Q: The target is the Ig-like V-type domain of human cytotoxic and regulatory T-cell molecule.

Target sequence: SLTNHTETITVEEGQTLTLKCVTSLRKNSSLQWLTPSGFTIFLNEYPALKNSKYQLLHHSANQLSITVPNVTLQDEGVYKCLHYSDSVSTKEVKVIV

Starting nanobody, numbered sequentially along the chain: AVQLQASGGGFVQPGGSLRLSCAASGFTFSSYSMGWFRQAPGKEREFVSYIFPIGGSTYYEDSVKGRFTISRDNSKNTVYLQMNSLRAEDTATYYCAANVINRRRRWVDEYWGQGTQVTVSS

Co-folded model of the target and the binder:
């Protein structure tokens, strides 16, 4: 199952932030990263935000990891990874810049 | 033009019920996944519920499971959120969203409606 802890990551402005979401293997599952504002960054390997700096690092049946290069204060907030399988689980990552 | 119009919010006492509607146009509704999100003042937007197009698989955030029911009527291009046993912590602006994977463009098409306010207070 997805780790349900709220993780906190501190990153210096200008550095690259890595958001890693690792789950248990489930059949017919999907993984999704959301911005602090609730917008989809990636649904599985497919990006949703136009002209964004978000990059896919890795996608598999049980992992969705992305990067945010050149972070700024505007990148602060709680990012959420949703894992849809027989139910939904959420991992929260609080990012401090 | 894609439009999602959420409605049905209002003021209700704890324990009460509301049904939210989100009417959609400008896309092939039956192909899209639909969801509800909410945002309380001073807080970030959070996932509430989601419904897939095929088979109608539904998902709920833990705090609403058993109290809220998402459904869709493809003939009316509308998604609903039936909210029962409402609590003060359910107070928020509720937003509907639609998305679909565009495999040809390798992209997610995602659209958001304006919110409808739900206030649960004595």
């Amino acid at each position: 199952s997805l780790t349900n802890h709220t993780e906190t990551i501190t990153v210096e402005e200008g550095q690259t932030l890595t958001l890693k979401c690792v789950t248990s293997l489930r059949k017919n599952s999907s993984l999704q990263w959301l911005t602090p504002s609730g917008f989809t960054i990636f649904l599985n390997e497919y990006p949703a935000l136009k002209n964004s700096k978000y990059q896919l690092l890795h996608h598999s049946a049980n992992q969705l990891s992305i990067t945010v290069p050149n972070v700024t204060l505007q990148d602060e907030g709680v990012y959420k990874c949703l894992h849809y399988s027989d139910s939904v689980s959420t991992k929260e990552v609080k990012v401090i810049v | 033009a894609v439009q999602l119009q959420a409605s049905g919010g209002g003021f209700v006492q704890p324990g009460g019920s509301l049904r939210l509607s989100c009417a959609a146009s400008g896309f092939t509704f039956s192909s899209y996944s639909m969801g509800w999100f909410r945002q309380a003042p001073g807080k970030e937007r959070e996932f509430v519920s989601y419904i897939f197009p095929i088979g109608g698989s539904t998902y709920y955030e833990d705090s609403v499971k058993g109290r809220f029911t998402i459904s869709r009527d493809n003939s009316k291009n509308t998604v609903y959120l039936q909210m029962n046993s409402l609590r003060a912590e359910d107070t928020a602006t509720y937003y509907c969203a639609a998305n679909v994977i565009n495999r040809r463009r390798r992209w997610v098409d995602e659209y958001w409606g304006q919110g409808t306010q739900v206030t649960v207070s004595s």

A: All structures and outcomes discussed here are computed predictions, plausible but not confirmed by measurement.

Q: The first trial makes P53D and W107Y in the binder. What happens?

A: The pair is predicted to destabilize the complex, so the starting design remains the reference, the best so far. In CDR3, W107 lies against target P47, A48, L49 and K50, whereas tyrosine reaches only K50, and the pose shifts. Position 53 in CDR2 has no steady contact either way.

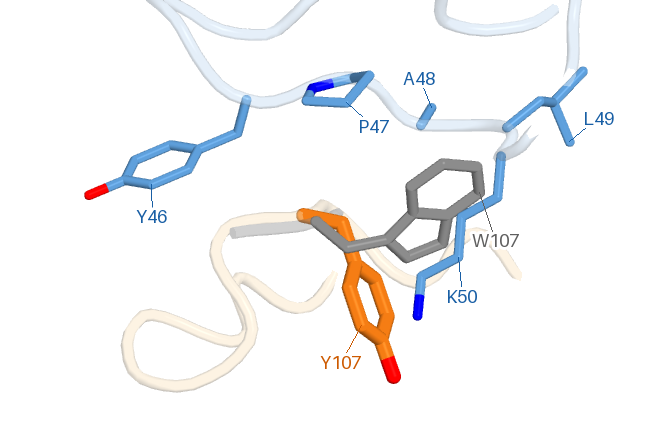
W107Y beside target residues Y46 to K50, with the old side chain gray, the new one orange and the target blue. Only one of the repeated predictions is pictured each time, with dashes for its possible hydrogen bonds; only those that persist from model to model count as bonds in the text.

Q: And W107Y alone?

A: Computed binding goes down here too. Tyrosine keeps target P47 and K50 but loses A48 and L49, suggesting that it fits this loop less well than tryptophan.

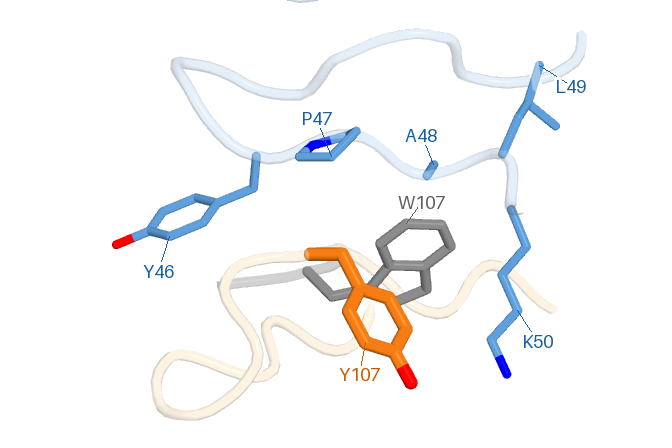
W107Y with target residues Y46 to K50.

Q: What does Y59M do in CDR2?

A: It is predicted to be harmless, but is not kept. Y59 rests on target Y84, S85, S87 and V88 and hydrogen-bonds to the S85 backbone. Methionine meets target L2 and K80 in a shifted pose, where new contacts elsewhere may compensate.

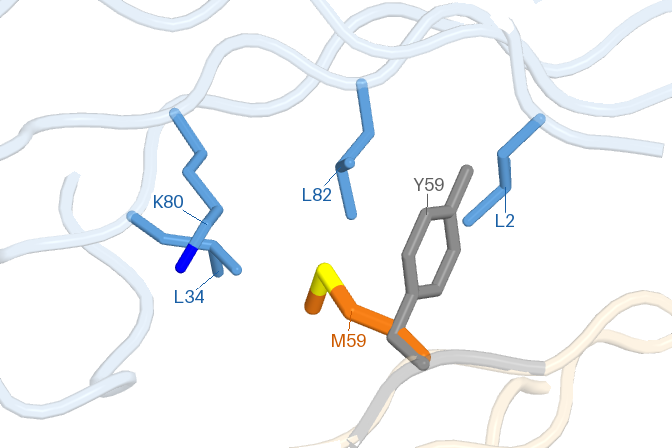
Y59M near target L2, L34, K80 and L82, with the old binder laid onto the new pose.

Q: How about Y59Q?

A: It underperforms badly in silico. No reliable pose emerges, so contacts cannot explain the drop, though glutamine may be a poor substitute for the ring's packing surface.

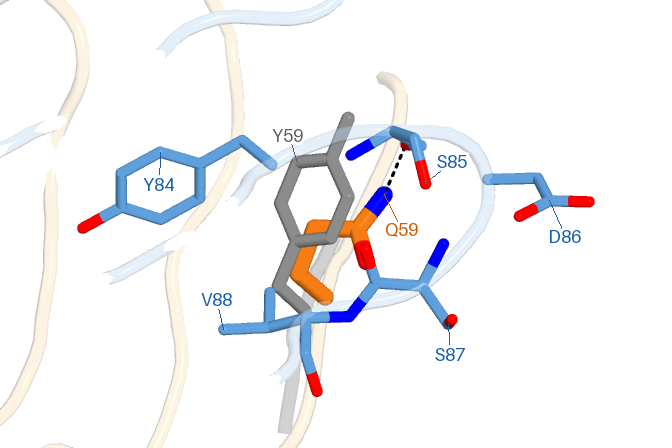
Y59Q with target residues Y84 to V88.

Q: And Y59R?

A: Computed binding is about level, and the reference stands. Arginine preserves the hydrogen bond to the target's S85 backbone and lies along D86, S87 and V88, apparently doing much of tyrosine's job.

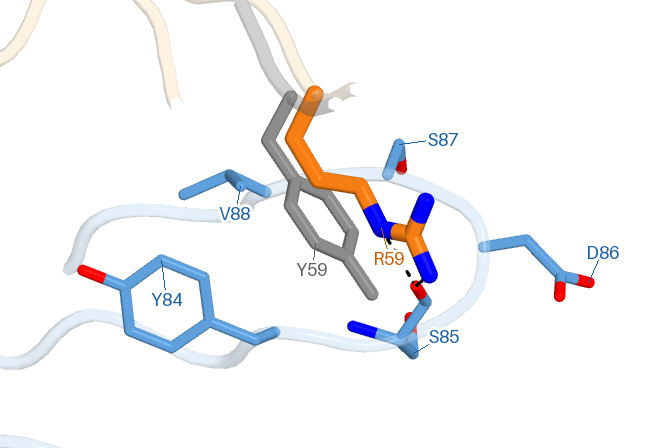
Y59R with target residues Y84 to V88.

Q: What comes of R103T in CDR3?

A: The edit is predicted to be harmless, without displacing the reference. R103 hydrogen-bonds to target Y46, which threonine only grazes. That bond may be dispensable, or offset as the shifted binder gains framework contacts with target G38 and F39.

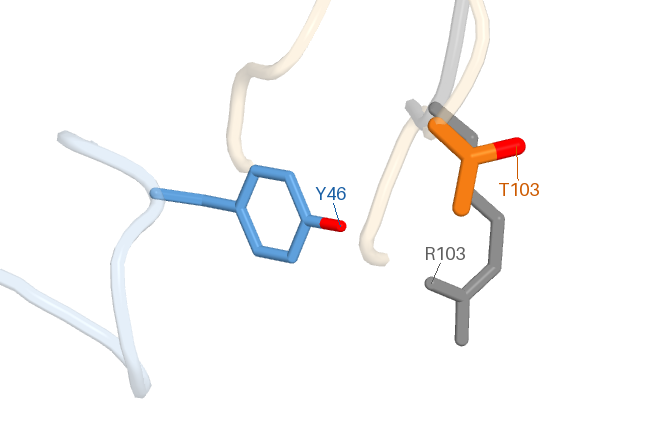
R103T beside target Y46.

Q: What about E110Q, also in CDR3?

A: It is predicted to destabilize the complex severely. E110 sits against target T40 and hydrogen-bonds to both its backbone and side chain, while the glutamine variant has no dependable pose. A carboxylate accepts hydrogen bonds on both oxygens, so replacing one with an amide donor plausibly breaks this anchor.

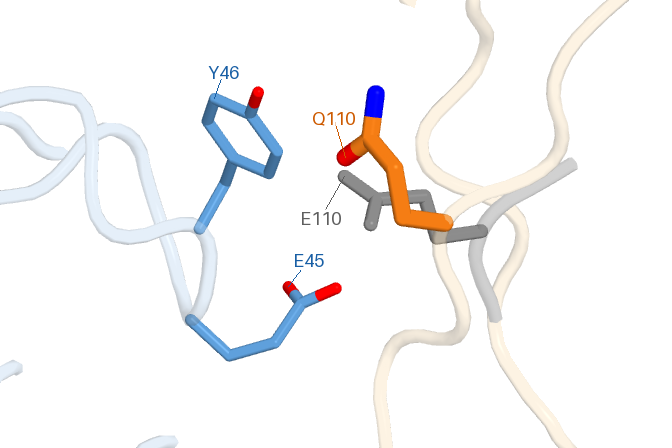
E110Q near target E45 and Y46, with the old binder laid onto the new pose.

Q: How does W107F fare?

A: It slightly outperforms the reference in silico and takes its place. Phenylalanine covers target P47 through K50 as tryptophan does, and may suit the loop better than tyrosine because it has no hydroxyl to accommodate. The pose also shifts, parting binder E44 from target V78 and K80, so the small gain may not be local.

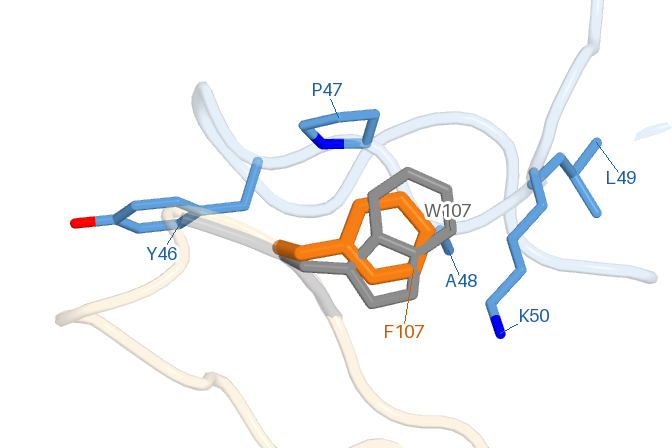
W107F with target residues Y46 to K50.

Q: What do S57R and V100R do together?

A: Computed binding goes up sharply, and both enter the reference. In CDR2, S57 touches target S87, whereas arginine lies against D86 and hydrogen-bonds to the S85 and D86 backbones. The pose shifts, and binder E44 regains target V78. Position 100 in CDR3 has no steady contact before or after, but this trial cannot separate the two edits.

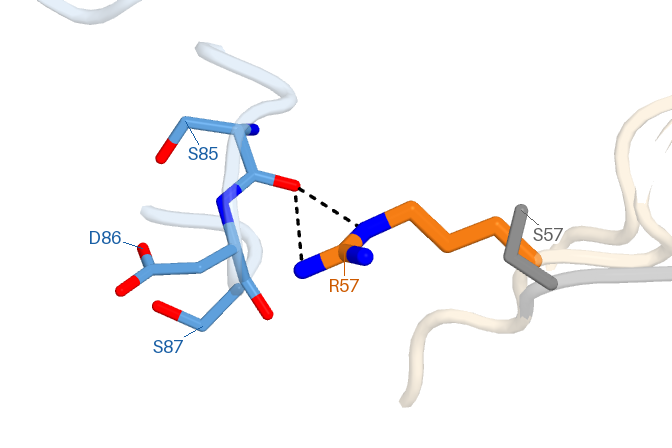
S57R near target S85, D86 and S87, with the old binder laid onto the new pose.

Q: And R57S combined with V108I?

A: That pair is predicted to be very harmful. Serine loses all of arginine's contacts with target S85 and D86. In CDR3, isoleucine retains valine's contacts with target L43, Y46, P47 and A48, though binder I101 loses L43. The missing hydrogen bonds probably matter, but either edit could contribute.

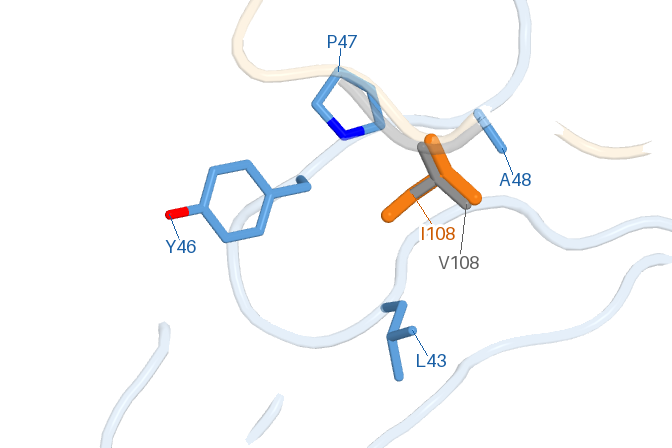
V108I with target L43, Y46, P47 and A48.

Q: What does the charge reversal R105E do in CDR3?

A: Computed binding hardly moves, so R105 stays. Arginine sits near the like charge of target K50. Glutamate removes that pairing but forms no steady contact, suggesting that the repulsion costs little.

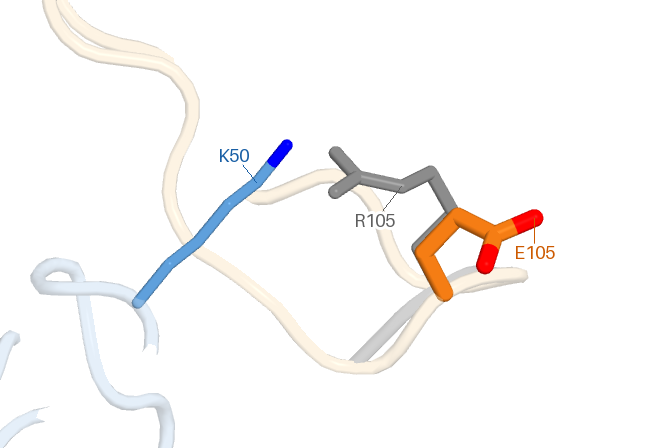
R105E beside target K50.

Q: And S31P in CDR1?

A: It is predicted to be harmless and is not carried forward. Neither serine nor proline steadily touches the target, which fits the lack of effect.

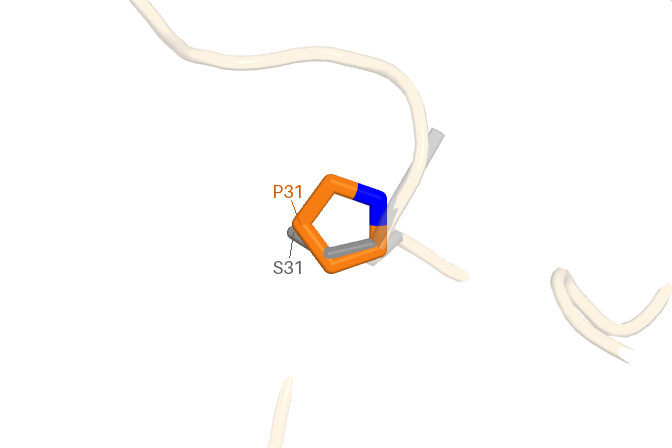
S31P, with no target residue close enough to draw.

Q: What happens with Y50W in CDR2?

A: It is predicted to stabilize the complex and joins the reference. Both rings contact target Y84, but with tryptophan present, binder F47 reaches Y84 too. The larger ring may make for a snugger aromatic cluster.

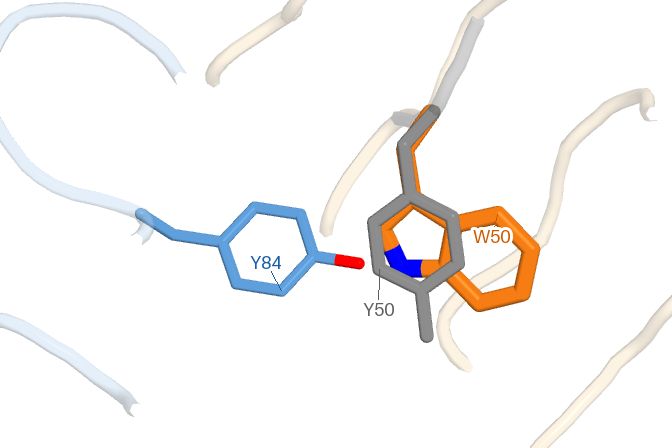
Y50W beside target Y84.

Q: How does F107I compare with that reference?

A: It performs about equally in silico, and F107 stays. Of phenylalanine's four target partners, isoleucine retains only L49. Full coverage of the loop seems unnecessary, although new framework contacts may compensate.

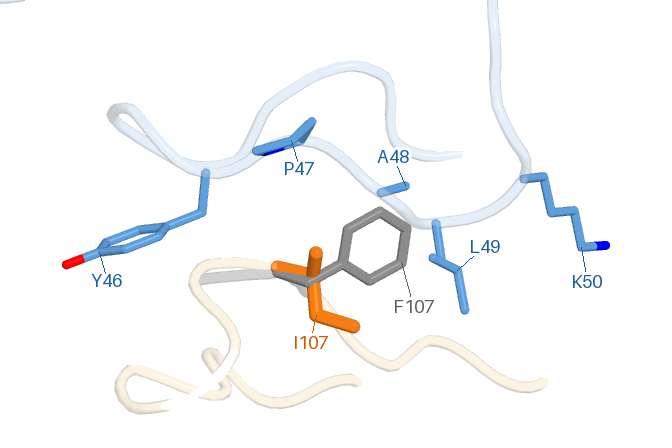
F107I with target residues Y46 to K50.

Q: What about V108I by itself?

A: Computed binding goes down. Isoleucine keeps valine's packing partners and its backbone hydrogen bond with target P47, but neighboring binder F107 loses target P47 and A48. The extra carbon may crowd a closely fitted spot.

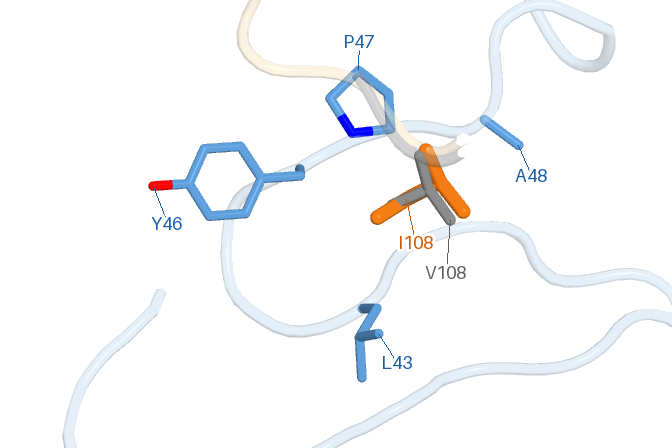
V108I with target L43, Y46, P47 and A48.

Q: And Y59T?

A: This edit is predicted to be harmful. Threonine holds only target V88, giving up Y84, S87 and the hydrogen bond to S85. It is probably too short to span the loop.

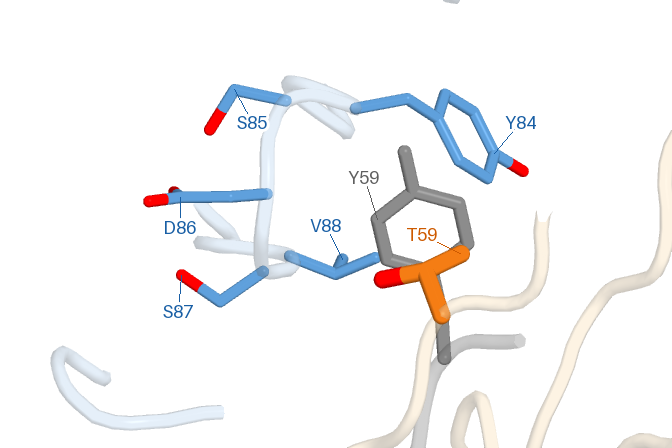
Y59T with target residues Y84 to V88.

Q: What follows from pairing F52R with F107L?

A: The predicted stability of the complex is about the same, and neither is kept. In CDR2, position 52 trades packing against target Y84 for a hydrogen bond to target S30, while leucine at 107 retains only target P47 and K50. The edits could each be neutral or could cancel out.

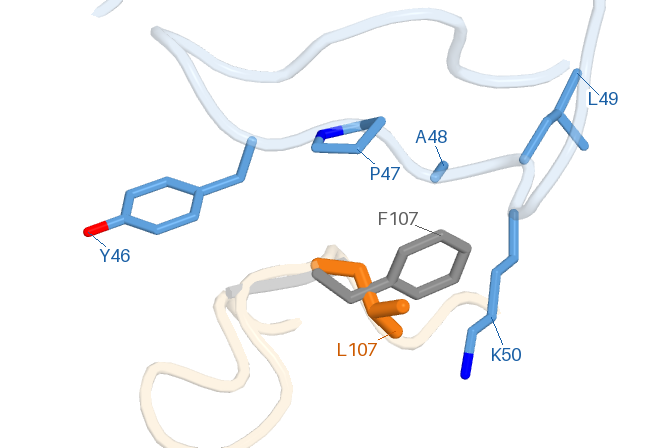
F107L with target residues Y46 to K50.

Q: How does Y59M behave in the current reference?

A: Again it is predicted to be harmless, and Y59 remains. This time methionine lies along target D86, S87 and V88 without the hydrogen bond to S85, suggesting that sufficient packing can serve here.

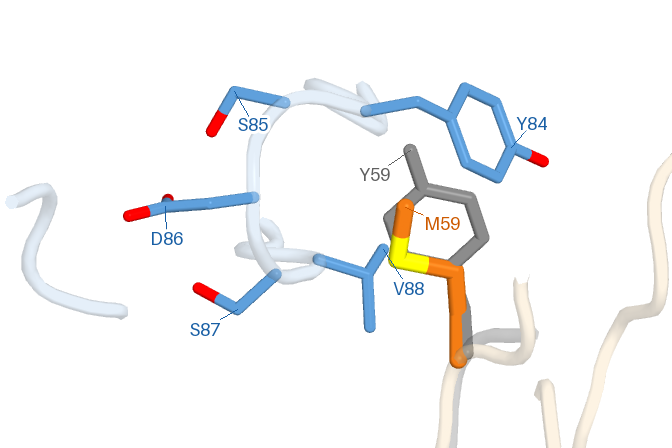
Y59M with target residues Y84 to V88.

Q: And F107V?

A: Computed binding is essentially unchanged, leaving the reference in place. Valine merely brushes target Y46 and P47, so phenylalanine's broad contact appears to add little in this background.

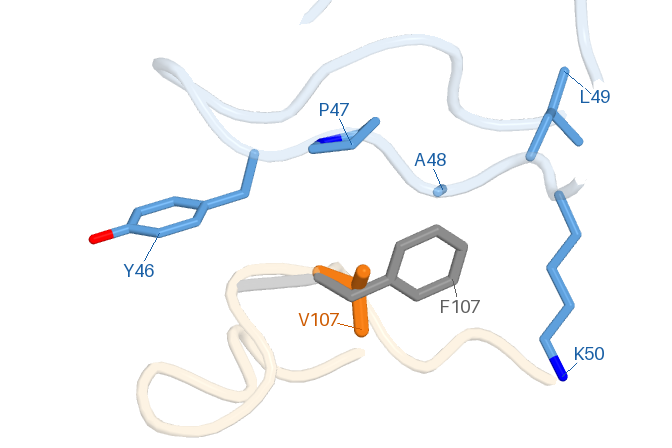
F107V with target residues Y46 to K50.

Q: Which design is best overall?

A: The one carrying Y50W, S57R, V100R and W107F. It far outperforms the start in silico, and its interface is predicted with confidence.

Final sequence: AVQLQASGGGFVQPGGSLRLSCAASGFTFSSYSMGWFRQAPGKEREFVSWIFPIGGRTYYEDSVKGRFTISRDNSKNTVYLQMNSLRAEDTATYYCAANRINRRRRFVDEYWGQGTQVTVSS

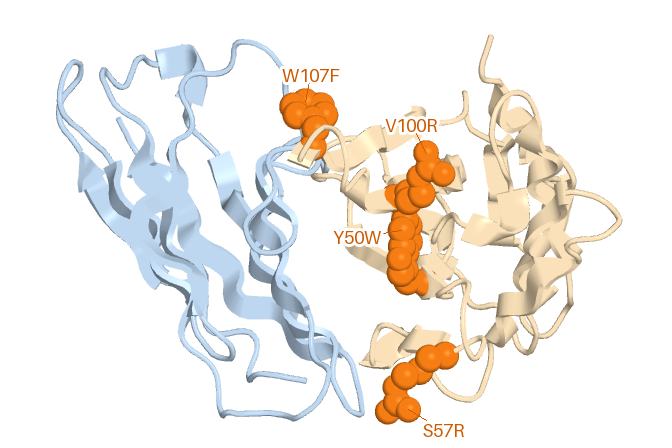
The final complex, with the target pale blue, the binder pale orange and side chains that differ from the start as orange spheres.

Q: What does this target want from a binder?

A: Along target Y84 to V88, the predictions favor aromatic packing and long side chains that reach the loop. Binder F47, W50, F52 and Y59 gather around target Y84, while binder R57 and Y59 hydrogen-bond to the target's S85 backbone, though the support for R57 comes only from paired edits. Position 59 accepts tyrosine, methionine or arginine.

Along target T40 to K50, they favor glutamate at binder position 110 to hold target T40, and valine at 108 against target L43 and Y46 to A48. Position 107 is more forgiving: phenylalanine has a slight edge over tryptophan, and smaller hydrophobic residues are tolerated in later designs. The binder's framework adds contacts that no edit tests directly, including E44 with target V78 and K80, and W112 with target G38 and F39.

The predictions argue against glutamine at binder position 110, glutamine or threonine at 59, tyrosine at 107 and isoleucine at 108, even though several of these look like conservative changes.